Client: How does a nanobody grip a surface that mixes charged, aromatic and aliphatic side chains across helices and loops? My target is bacterial 6-carboxy-5,6,7,8-tetrahydropterin synthase.

Target: MYELTVRSHFDAAHFLKNYQGKCAHIHGHTWQVEVKIRGNNLDETGMLVDFSLVKKNLRAIAGQLDHSLLNDLAFFKDINPTAENISKIIFYKMEESLKEYPVSVNSVTVWESPGAAATFIKDEEEGGE

Starting nanobody: QVQLQESGGGLVQSGGSLRLSCAASRNIIDLLDVGWYRQAPGNQRELVASITAGGRTYYVDSVKGRFTISRDIAENTVYLQMNSLNPEDTAVYYCKGENWRRGRFYAYWGKGTQVTVSS

Structure prediction before any mutation:
């Protein structure tokens, strides 16, 4: 089994509803993002999937979040834009973007600061089968 | 189920313009994050432009300054105005809608509309 790692970042503001502390007020981060992709079979050029494709897809997703207030996105209408929820959203966006390829998204990690990150890993039971 | 229908594709000469439309089957276009994607023969489908439910736009570098994405809530439609077209823009263009409900991600694709730019 092979695993590819790609990284990107975006600058975005957020605040947390129903929270007591500094995160209850609008503030910004440079969010670092890491995506891990897995698969078993290389193509005829020896690649699991082209790095440039995966990086382009992640950059597009990061660009959709960049220079925004995350609370204004449809995804965060009913949930707080925590690092946990941001990692989950990026996971499913990446999964959808790669659905035509014989690979799977293993994890997405989002750093809100150099010392604090959340990783989303999809449970097999949530995937249905 | 949400259905998206693209229209406005066709044949245009280099330097010309087209406007693509993406209409939703239900009155929910203001609740979706909407993206335009394109796929040329032998290539991978790629994002071109997107607009969030809140109205924030994003463009890939290759179309910045030439393409404009917009939303008309009353018409339940998202538009892609494509100006200064060149042969490299030739592709099938797809509309994609995304939203979250109760922690679940949903994506909806249109069937695509062909854009052909002649030299």
């Amino acid at each position: 089994m092979y695993e590819l790692t790609v990284r990107s970042h975006f600058d975005a503001a957020h605040f947390l509803k129903n929270y007591q502390g500094k995160c209850a007020h609008i503030h910004g981060h440079t969010w670092q993002v890491e995506v891990k992709i897995r698969g078993n079979n290389l193509d005829e050029t020896g690649m699991l999937v082209d790095f440039s494709l995966v990086k382009k897809n992640l950059r597009a997703i990061a660009g959709q979040l960049d220079h925004s207030l995350l609370n204004d996105l449809a995804f965060f209408k009913d949930i707080n834009p925590t690092a946990e929820n941001i990692s989950k959203i990026i996971f499913y966006k990446m999964e959808e973007s790669l659905k035509e390829y014989p690979v799977s998204v293993n994890s997405v990690t989002v750093w809100e600061s150099p010392g604090a990150a959340a990783t989303f890993i999809k449970d097999e039971e949530e995937g249905g089968e | 189920q949400v259905q998206l229908q693209e229209s406005g594709g066709g044949l245009v000469q280099s330097g010309g313009s087209l406007r693509l439309s993406c209409a939703a089957s239900r009155n929910i276009i203001d609740l979706l994050d909407v993206g335009w994607y394109r796929q040329a023969p032998g290539n991978q489908r790629e994002l071109v432009a997107s607009i969030t439910a809140g109205g924030r736009t994003y463009y890939v570098d290759s179309v910045k300054g030439r393409f404009t994405i917009s939303r008309d809530i009353a018409e339940n439609t998202v538009y892609l105005q494509m100006n200064s077209l060149n042969p490299e823009d030739t592709a099938v263009y797809y509309c994609k809608g995304e939203n979250w409900r109760r922690g679940r991600f949903y994506a909806y694709w249109g069937k695509g509309t062909q854009v052909t730019v002649s030299s």

Consultant: It has to cover the greasy parts while giving partners to the polar groups it buries. All structures and outcomes here are computed by a model, not measured, so real binding may differ. Numbering is sequential along each chain, with no antibody scheme.

Client: Each round mutates the nanobody and is compared with the best design so far. What does Glu98 to Gln in CDR3 do?

Consultant: It is computed to be strongly unfavorable. Glu98 forms a salt bridge with the target's Lys93, and with Gln the complex has no reliable placement. The amide keeps the shape, so the missing charge is the likely cause.

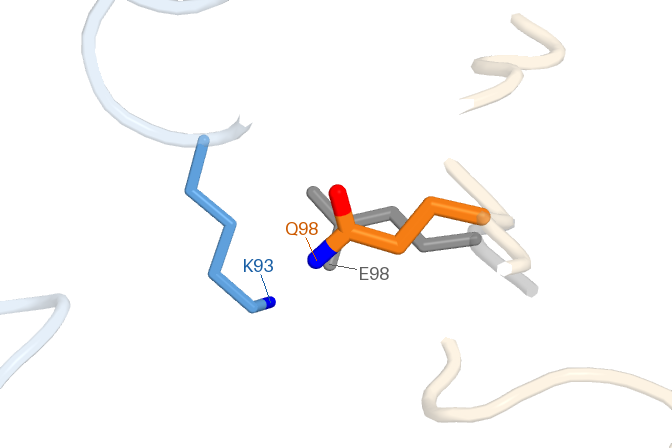
Glu98 to Gln overlaid on the earlier pose near target Lys93, with the old side chain gray, the new one orange and target residues blue. In every panel, a dashed line is a polar contact in that particular model; the text counts only contacts that most of the models share.

Client: And Asp33 to Asn in CDR1?

Consultant: That is computed to be very unfavorable. Asp33 only grazes the target's Ala74 and Phe75, yet the Asn variant cannot be docked with confidence. Such light contacts do not explain the loss.

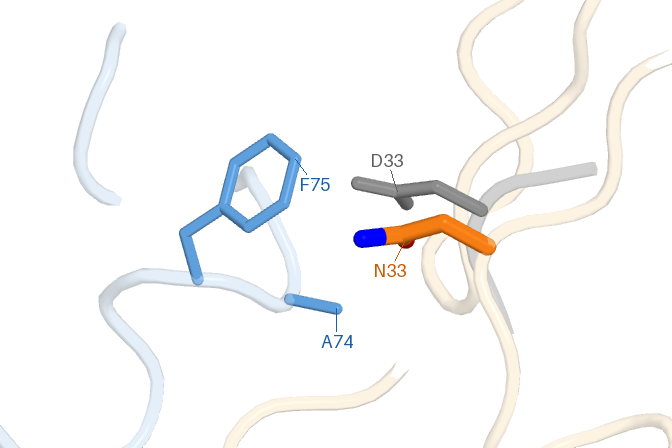
Asp33 to Asn beside target Ala74 and Phe75.

Client: What about Asp33 to Gly?

Consultant: Again the computed effect is strongly unfavorable. Gly strips away the side chain beside that target loop, and the pose becomes uncertain. Both replacements remove the carboxylate, which may matter for charge balance or for shaping CDR1.

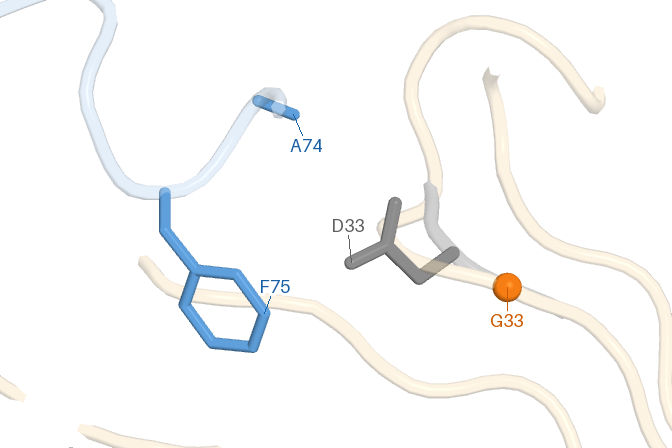
Asp33 to Gly beside target Ala74 and Phe75.

Client: In CDR2, how does Tyr58 to Lys fare?

Consultant: It is computed to be highly unfavorable. Tyr58 lies against the target's Gly63 and Gln64, while Lys yields no dependable complex. Glycine leaves a helix surface exposed, which probably suits a flat ring better than a flexible, charged chain.

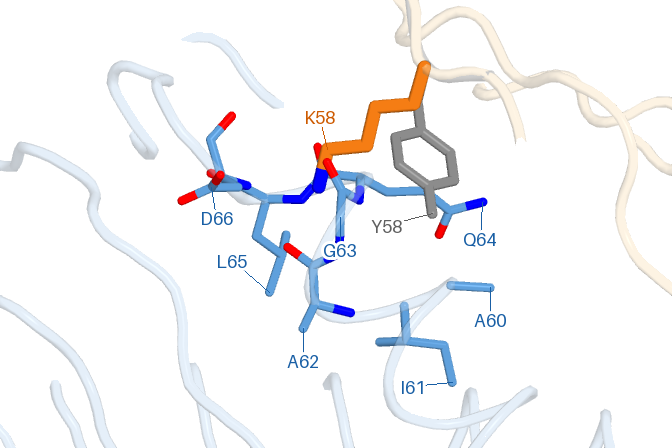
Tyr58 to Lys overlaid on the earlier pose near target Ala60, Gly63 and Gln64.

Client: And the opposite charge, Tyr58 to Glu?

Consultant: This too is computed to be strongly unfavorable, with no trustworthy pose. Since neither charge works, losing the ring over the target's Gly63 and Gln64 is the simpler explanation.

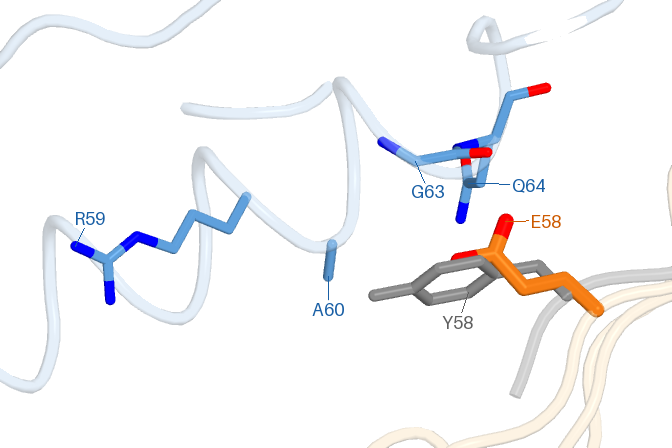
Tyr58 to Glu near target Arg59, Ala60, Gly63 and Gln64.

Client: What happens with Thr52 to Leu, also in CDR2?

Consultant: It is computed to be about neutral, so Thr stays. Thr52 rests against the target's Leu73, whereas Leu only brushes Leu73 and Gln64. Extra hydrophobic bulk apparently finds no snug fit here.

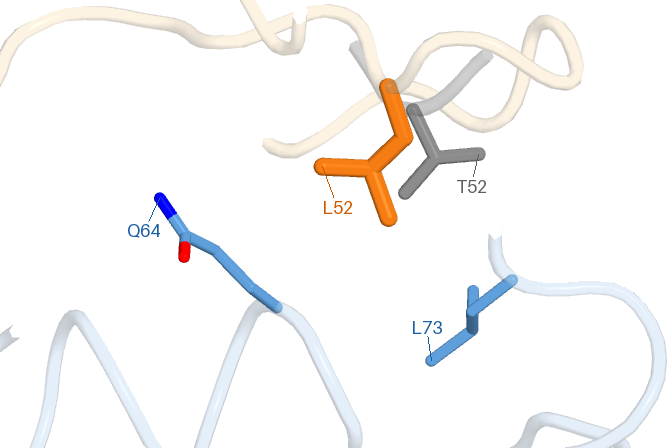
Thr52 to Leu near target Gln64 and Leu73.

Client: How about Phe105 to Tyr in CDR3?

Consultant: The mutation is computed to be favorable and joins the best design so far. Tyr keeps the ring's contacts with the target's Tyr92, Lys93 and Glu96 and also reaches Phe75. Elsewhere, the binder's Asp33 settles against target Ala74 and hydrogen bonds to its backbone, while binder Gly54 makes a backbone hydrogen bond with target Asp72. The gain may come from this closer overall seating.

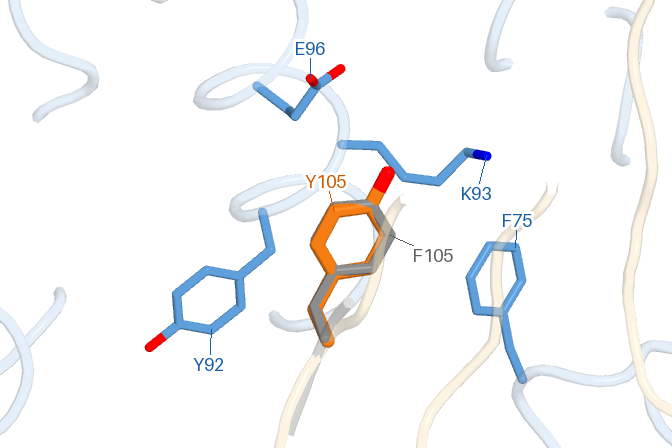
Phe105 to Tyr among target Phe75, Tyr92, Lys93 and Glu96.

Client: With Tyr105 in place, what does Glu98 to Gln do?

Consultant: It is still computed to be strongly unfavorable. Glu98 now touches the target's Phe75 as well as pairing with Lys93, and Gln again leaves the docking unresolved. The charge seems just as necessary.

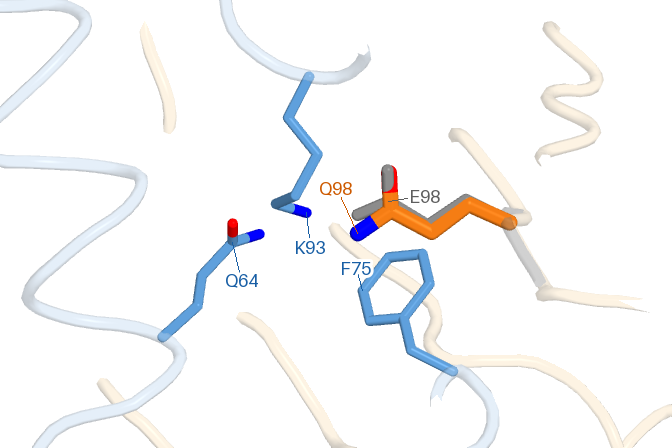
Glu98 to Gln overlaid on the earlier pose near target Gln64, Phe75 and Lys93.

Client: Suppose Asp33 to Trp comes with three CDR2 mutations: Ser50 to Glu, Ala53 to Ser and Arg56 to Lys?

Consultant: Together they are computed to be very unfavorable. Beforehand, Asp33 and Ala53 meet the target's Ala74, Ser50 skims Gln64, and Arg56 hydrogen bonds to the His67 backbone. Afterward no credible pose remains. Losing Asp33 is a suspect, but the effects cannot be separated.

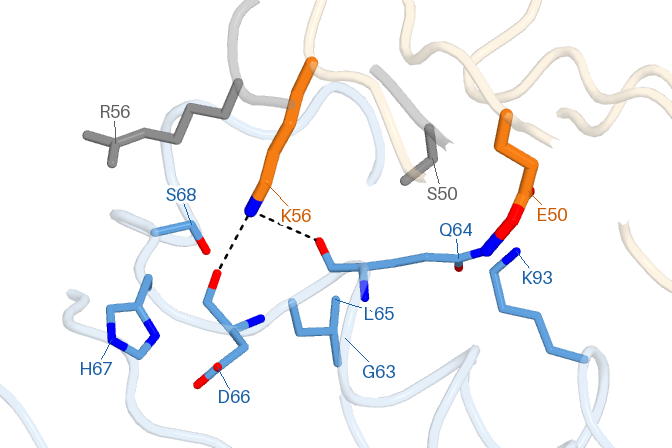
Arg56 to Lys and Ser50 to Glu near target Gln64, Asp66, His67 and Ser68.

Client: What of Thr52 to Val and Arg56 to Asn, with Asn99 to Tyr and Tyr105 to Lys in CDR3?

Consultant: The set is computed to be strongly unfavorable, and its placement is uncertain. It alters light contacts with the target's Leu73, Ala74 and Phe75, replaces the hydrogen bond donor facing His67, and removes the ring beside Tyr92. No single mutation can be blamed.

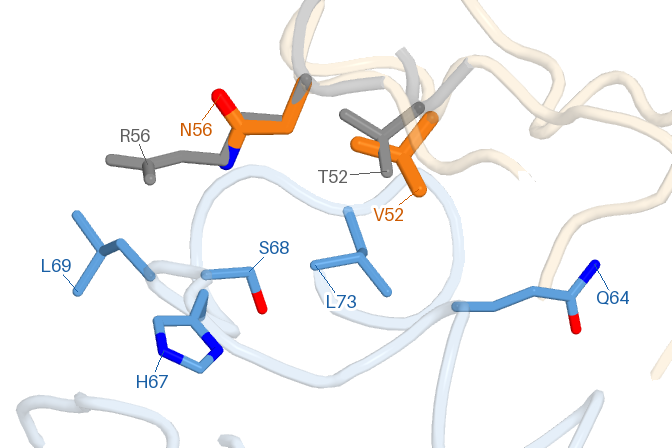
Arg56 to Asn and Thr52 to Val overlaid on the earlier pose near target His67, Ser68 and Leu73.

Client: And Asn99 to Tyr alone?

Consultant: That is computed to be unfavorable. Asn99 lightly touches the target's Ala74 and Phe75, but Tyr finds no lasting partner. The binder's Gly103 gains a backbone hydrogen bond to target Lys88, while its Asp33 loses packing against Ala74. The bulky ring may shift the loops.

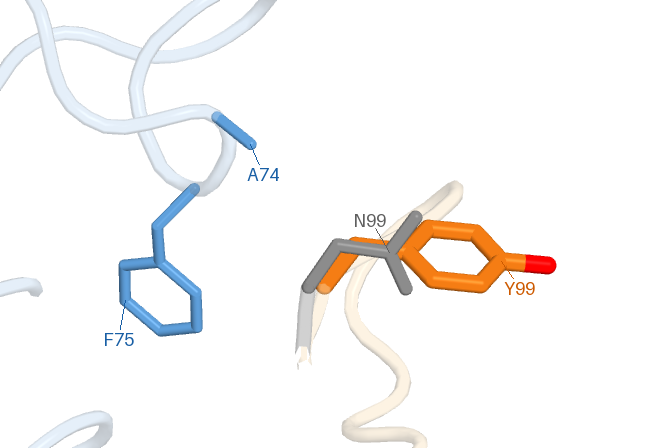
Asn99 to Tyr near target Ala74 and Phe75.

Client: Does it matter if the acid is shortened, Glu98 to Asp?

Consultant: Yes, the computed result is unfavorable, though less so than Gln. Asp retains both the salt bridge to target Lys93 and the contact with Phe75, so the contacts offer no explanation. Perhaps Glu's longer reach gives better geometry.

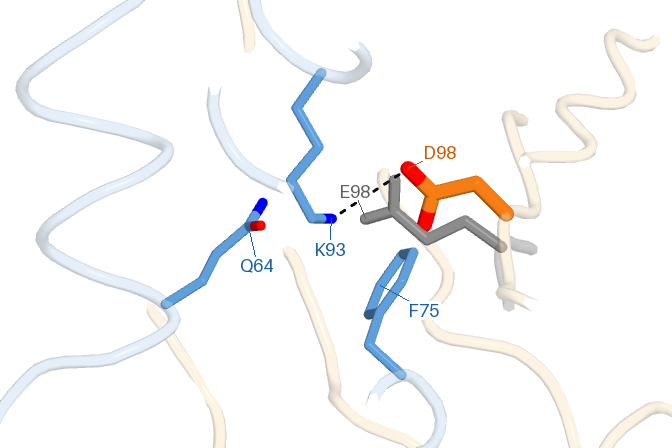
Glu98 to Asp near target Gln64, Phe75 and Lys93.

Client: How do Ser50 to Pro, Tyr58 to Asp, Glu98 to Tyr and Tyr105 to Arg fare together?

Consultant: They are computed to be highly unfavorable, leaving no convincing complex. The acid paired with target Lys93 goes, as do the rings against Gly63 and Tyr92, and Pro may distort the strand near Gln64. Any of these could contribute.

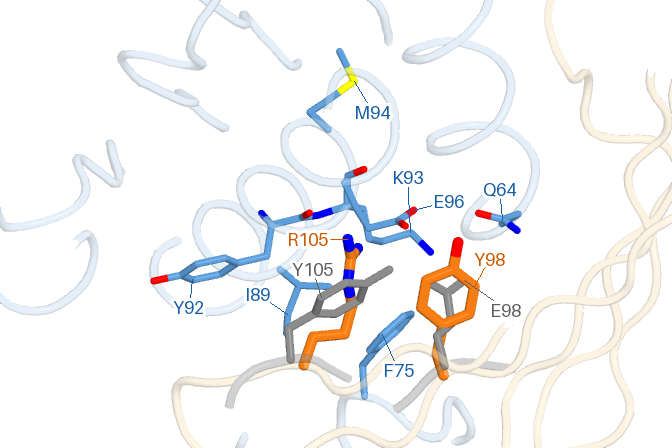
Tyr105 to Arg and Glu98 to Tyr overlaid on the earlier pose near target Phe75, Tyr92, Lys93 and Glu96.

Client: What about Arg56 to His?

Consultant: This one is computed to be strongly favorable, and it is carried forward. Arg hydrogen bonds to the target's His67 backbone and leans on Ser68. His bonds instead to the Asp66 backbone and nestles against both His67 and Ser68. It may fit this loop more easily than the bulky guanidinium does.

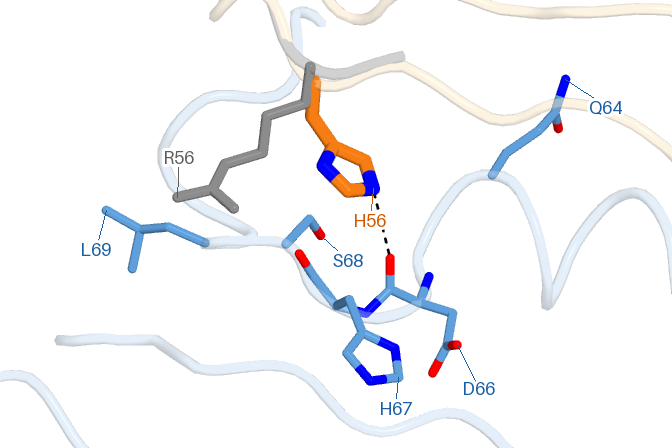
Arg56 to His near target Asp66, His67 and Ser68.

Client: And Tyr105 to Ser?

Consultant: It is computed to be very unfavorable. Ser gives up the target's Tyr92, Lys93 and Glu96 and scarcely reaches Phe75. The binder's Ala107 also loses target Glu96, and its Glu98 ends up near that like charge. A new hydrogen bond from binder Tyr37 to target Gln64 does not compensate. A hydroxyl without the ring seems insufficient.

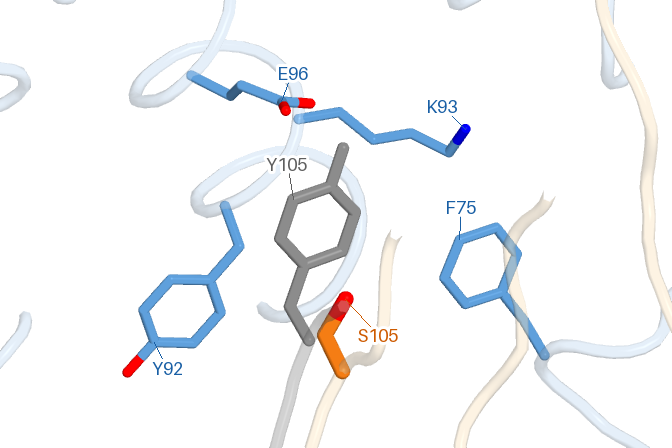
Tyr105 to Ser near target Phe75, Tyr92, Lys93 and Glu96.

Client: What comes of Asp30 to Ser and Leu31 to Glu in CDR1, plus Thr52 to Asn and, in CDR3, Arg101 to Ala?

Consultant: The combination is computed to be favorable and becomes the best design so far. Where Leu31 merely lies against the target's Lys77, Glu forms a salt bridge. Asn52 keeps the contact with target Leu73, and binder positions 30 and 101 make no persistent contact before or after. The new charge pair is a plausible cause, but no round isolates it.

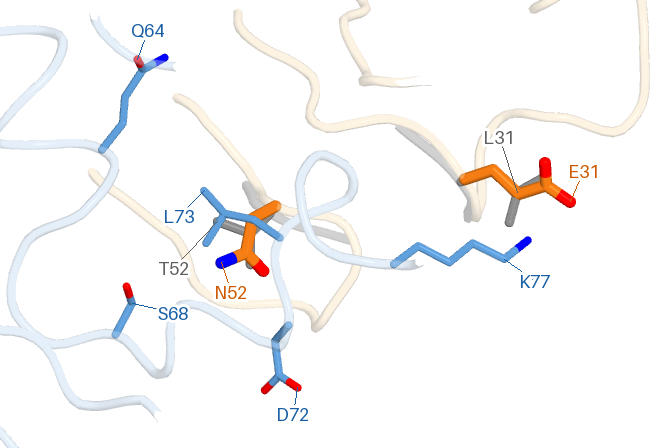
Thr52 to Asn and Leu31 to Glu near target Asp72, Leu73 and Lys77.

Client: How does His56 to Lys compare?

Consultant: It is computed to be essentially neutral, so His stays. Lys still touches the target's His67 but loses Ser68 and the hydrogen bond to Asp66, and binder Tyr58 slips off target Gln64. The contacts do not explain the tie, which cautions against crediting the earlier gain to His's ring or hydrogen bond.

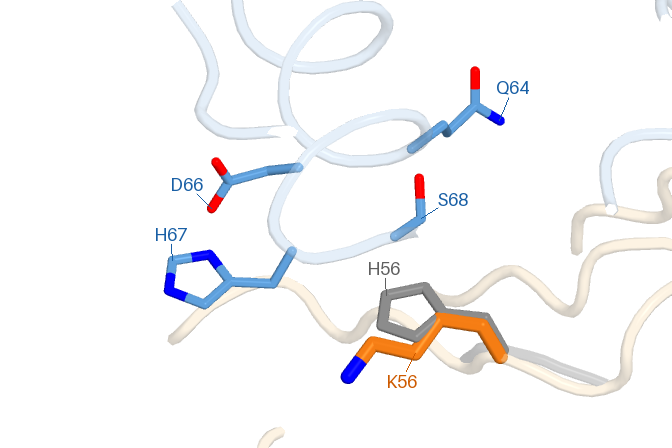
His56 to Lys near target Asp66, His67 and Ser68.

Client: And Tyr58 to Asp with Asn99 to Ser, Tyr105 to Lys and Ala107 to Leu, the latter three in CDR3?

Consultant: That group is computed to be strongly unfavorable, and the nanobody cannot be placed reliably. It removes the rings against the target's Gly63 and Tyr92, trims the residue near Ala74 and adds bulk beside Glu96. Losing the rings fits earlier rounds, though individual contributions are unknown.

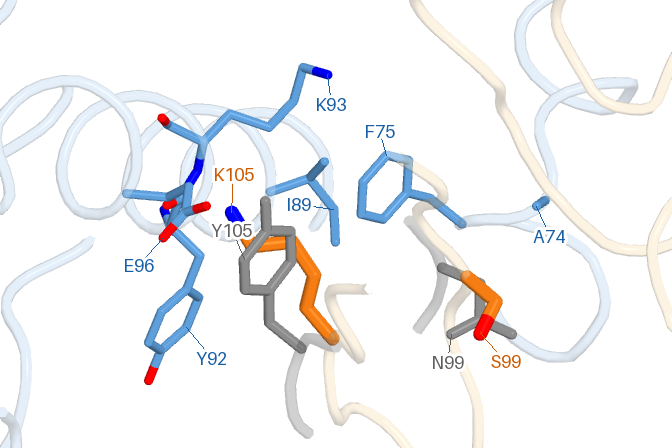
Tyr105 to Lys and Asn99 to Ser overlaid on the earlier pose near target Ala74, Phe75, Tyr92 and Glu96.

Client: Which design is best overall?

Consultant: The one carrying Phe105 to Tyr, Arg56 to His, Asp30 to Ser, Leu31 to Glu, Thr52 to Asn and Arg101 to Ala. It is computed to be far more favorable than the start, with a confidently predicted interface.

Its sequence: QVQLQESGGGLVQSGGSLRLSCAASRNIISELDVGWYRQAPGNQRELVASINAGGHTYYVDSVKGRFTISRDIAENTVYLQMNSLNPEDTAVYYCKGENWARGRYYAYWGKGTQVTVSS

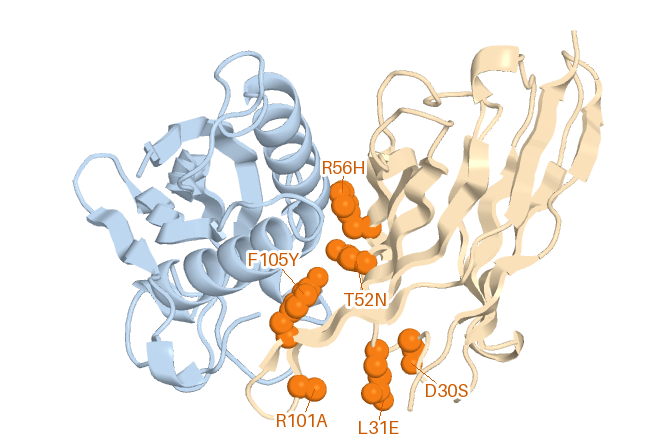
The final complex, with the target pale blue, the binder pale orange and side chains that differ from the start as orange spheres.

Client: So what does this target want from a binder?

Consultant: The predictions favor an acid at binder position 98, preferably Glu, facing target Lys93, and Asp33 beside the target's Ala74 loop. They favor rings too: Tyr58 over target Gly63 and Gln64, and Tyr105 across target Phe75, Tyr92, Lys93 and Glu96. At binder position 56, His or Lys appears preferable to Arg. Position 52 tolerates some variety, and Glu31 opposite target Lys77 is promising but unproven alone.

Other modelled contacts go untested. The binder's Trp100 lies among target Phe75, Ile79, Lys88, Ile89 and Tyr92, and in the framework its Glu46 pairs with target Lys56 while its Trp109 hydrogen bonds to target Glu96.

The predictions argue against neutralizing the binder's Asp33 or Glu98, putting Tyr at position 99, or trading Tyr58 or Tyr105 for small or charged side chains.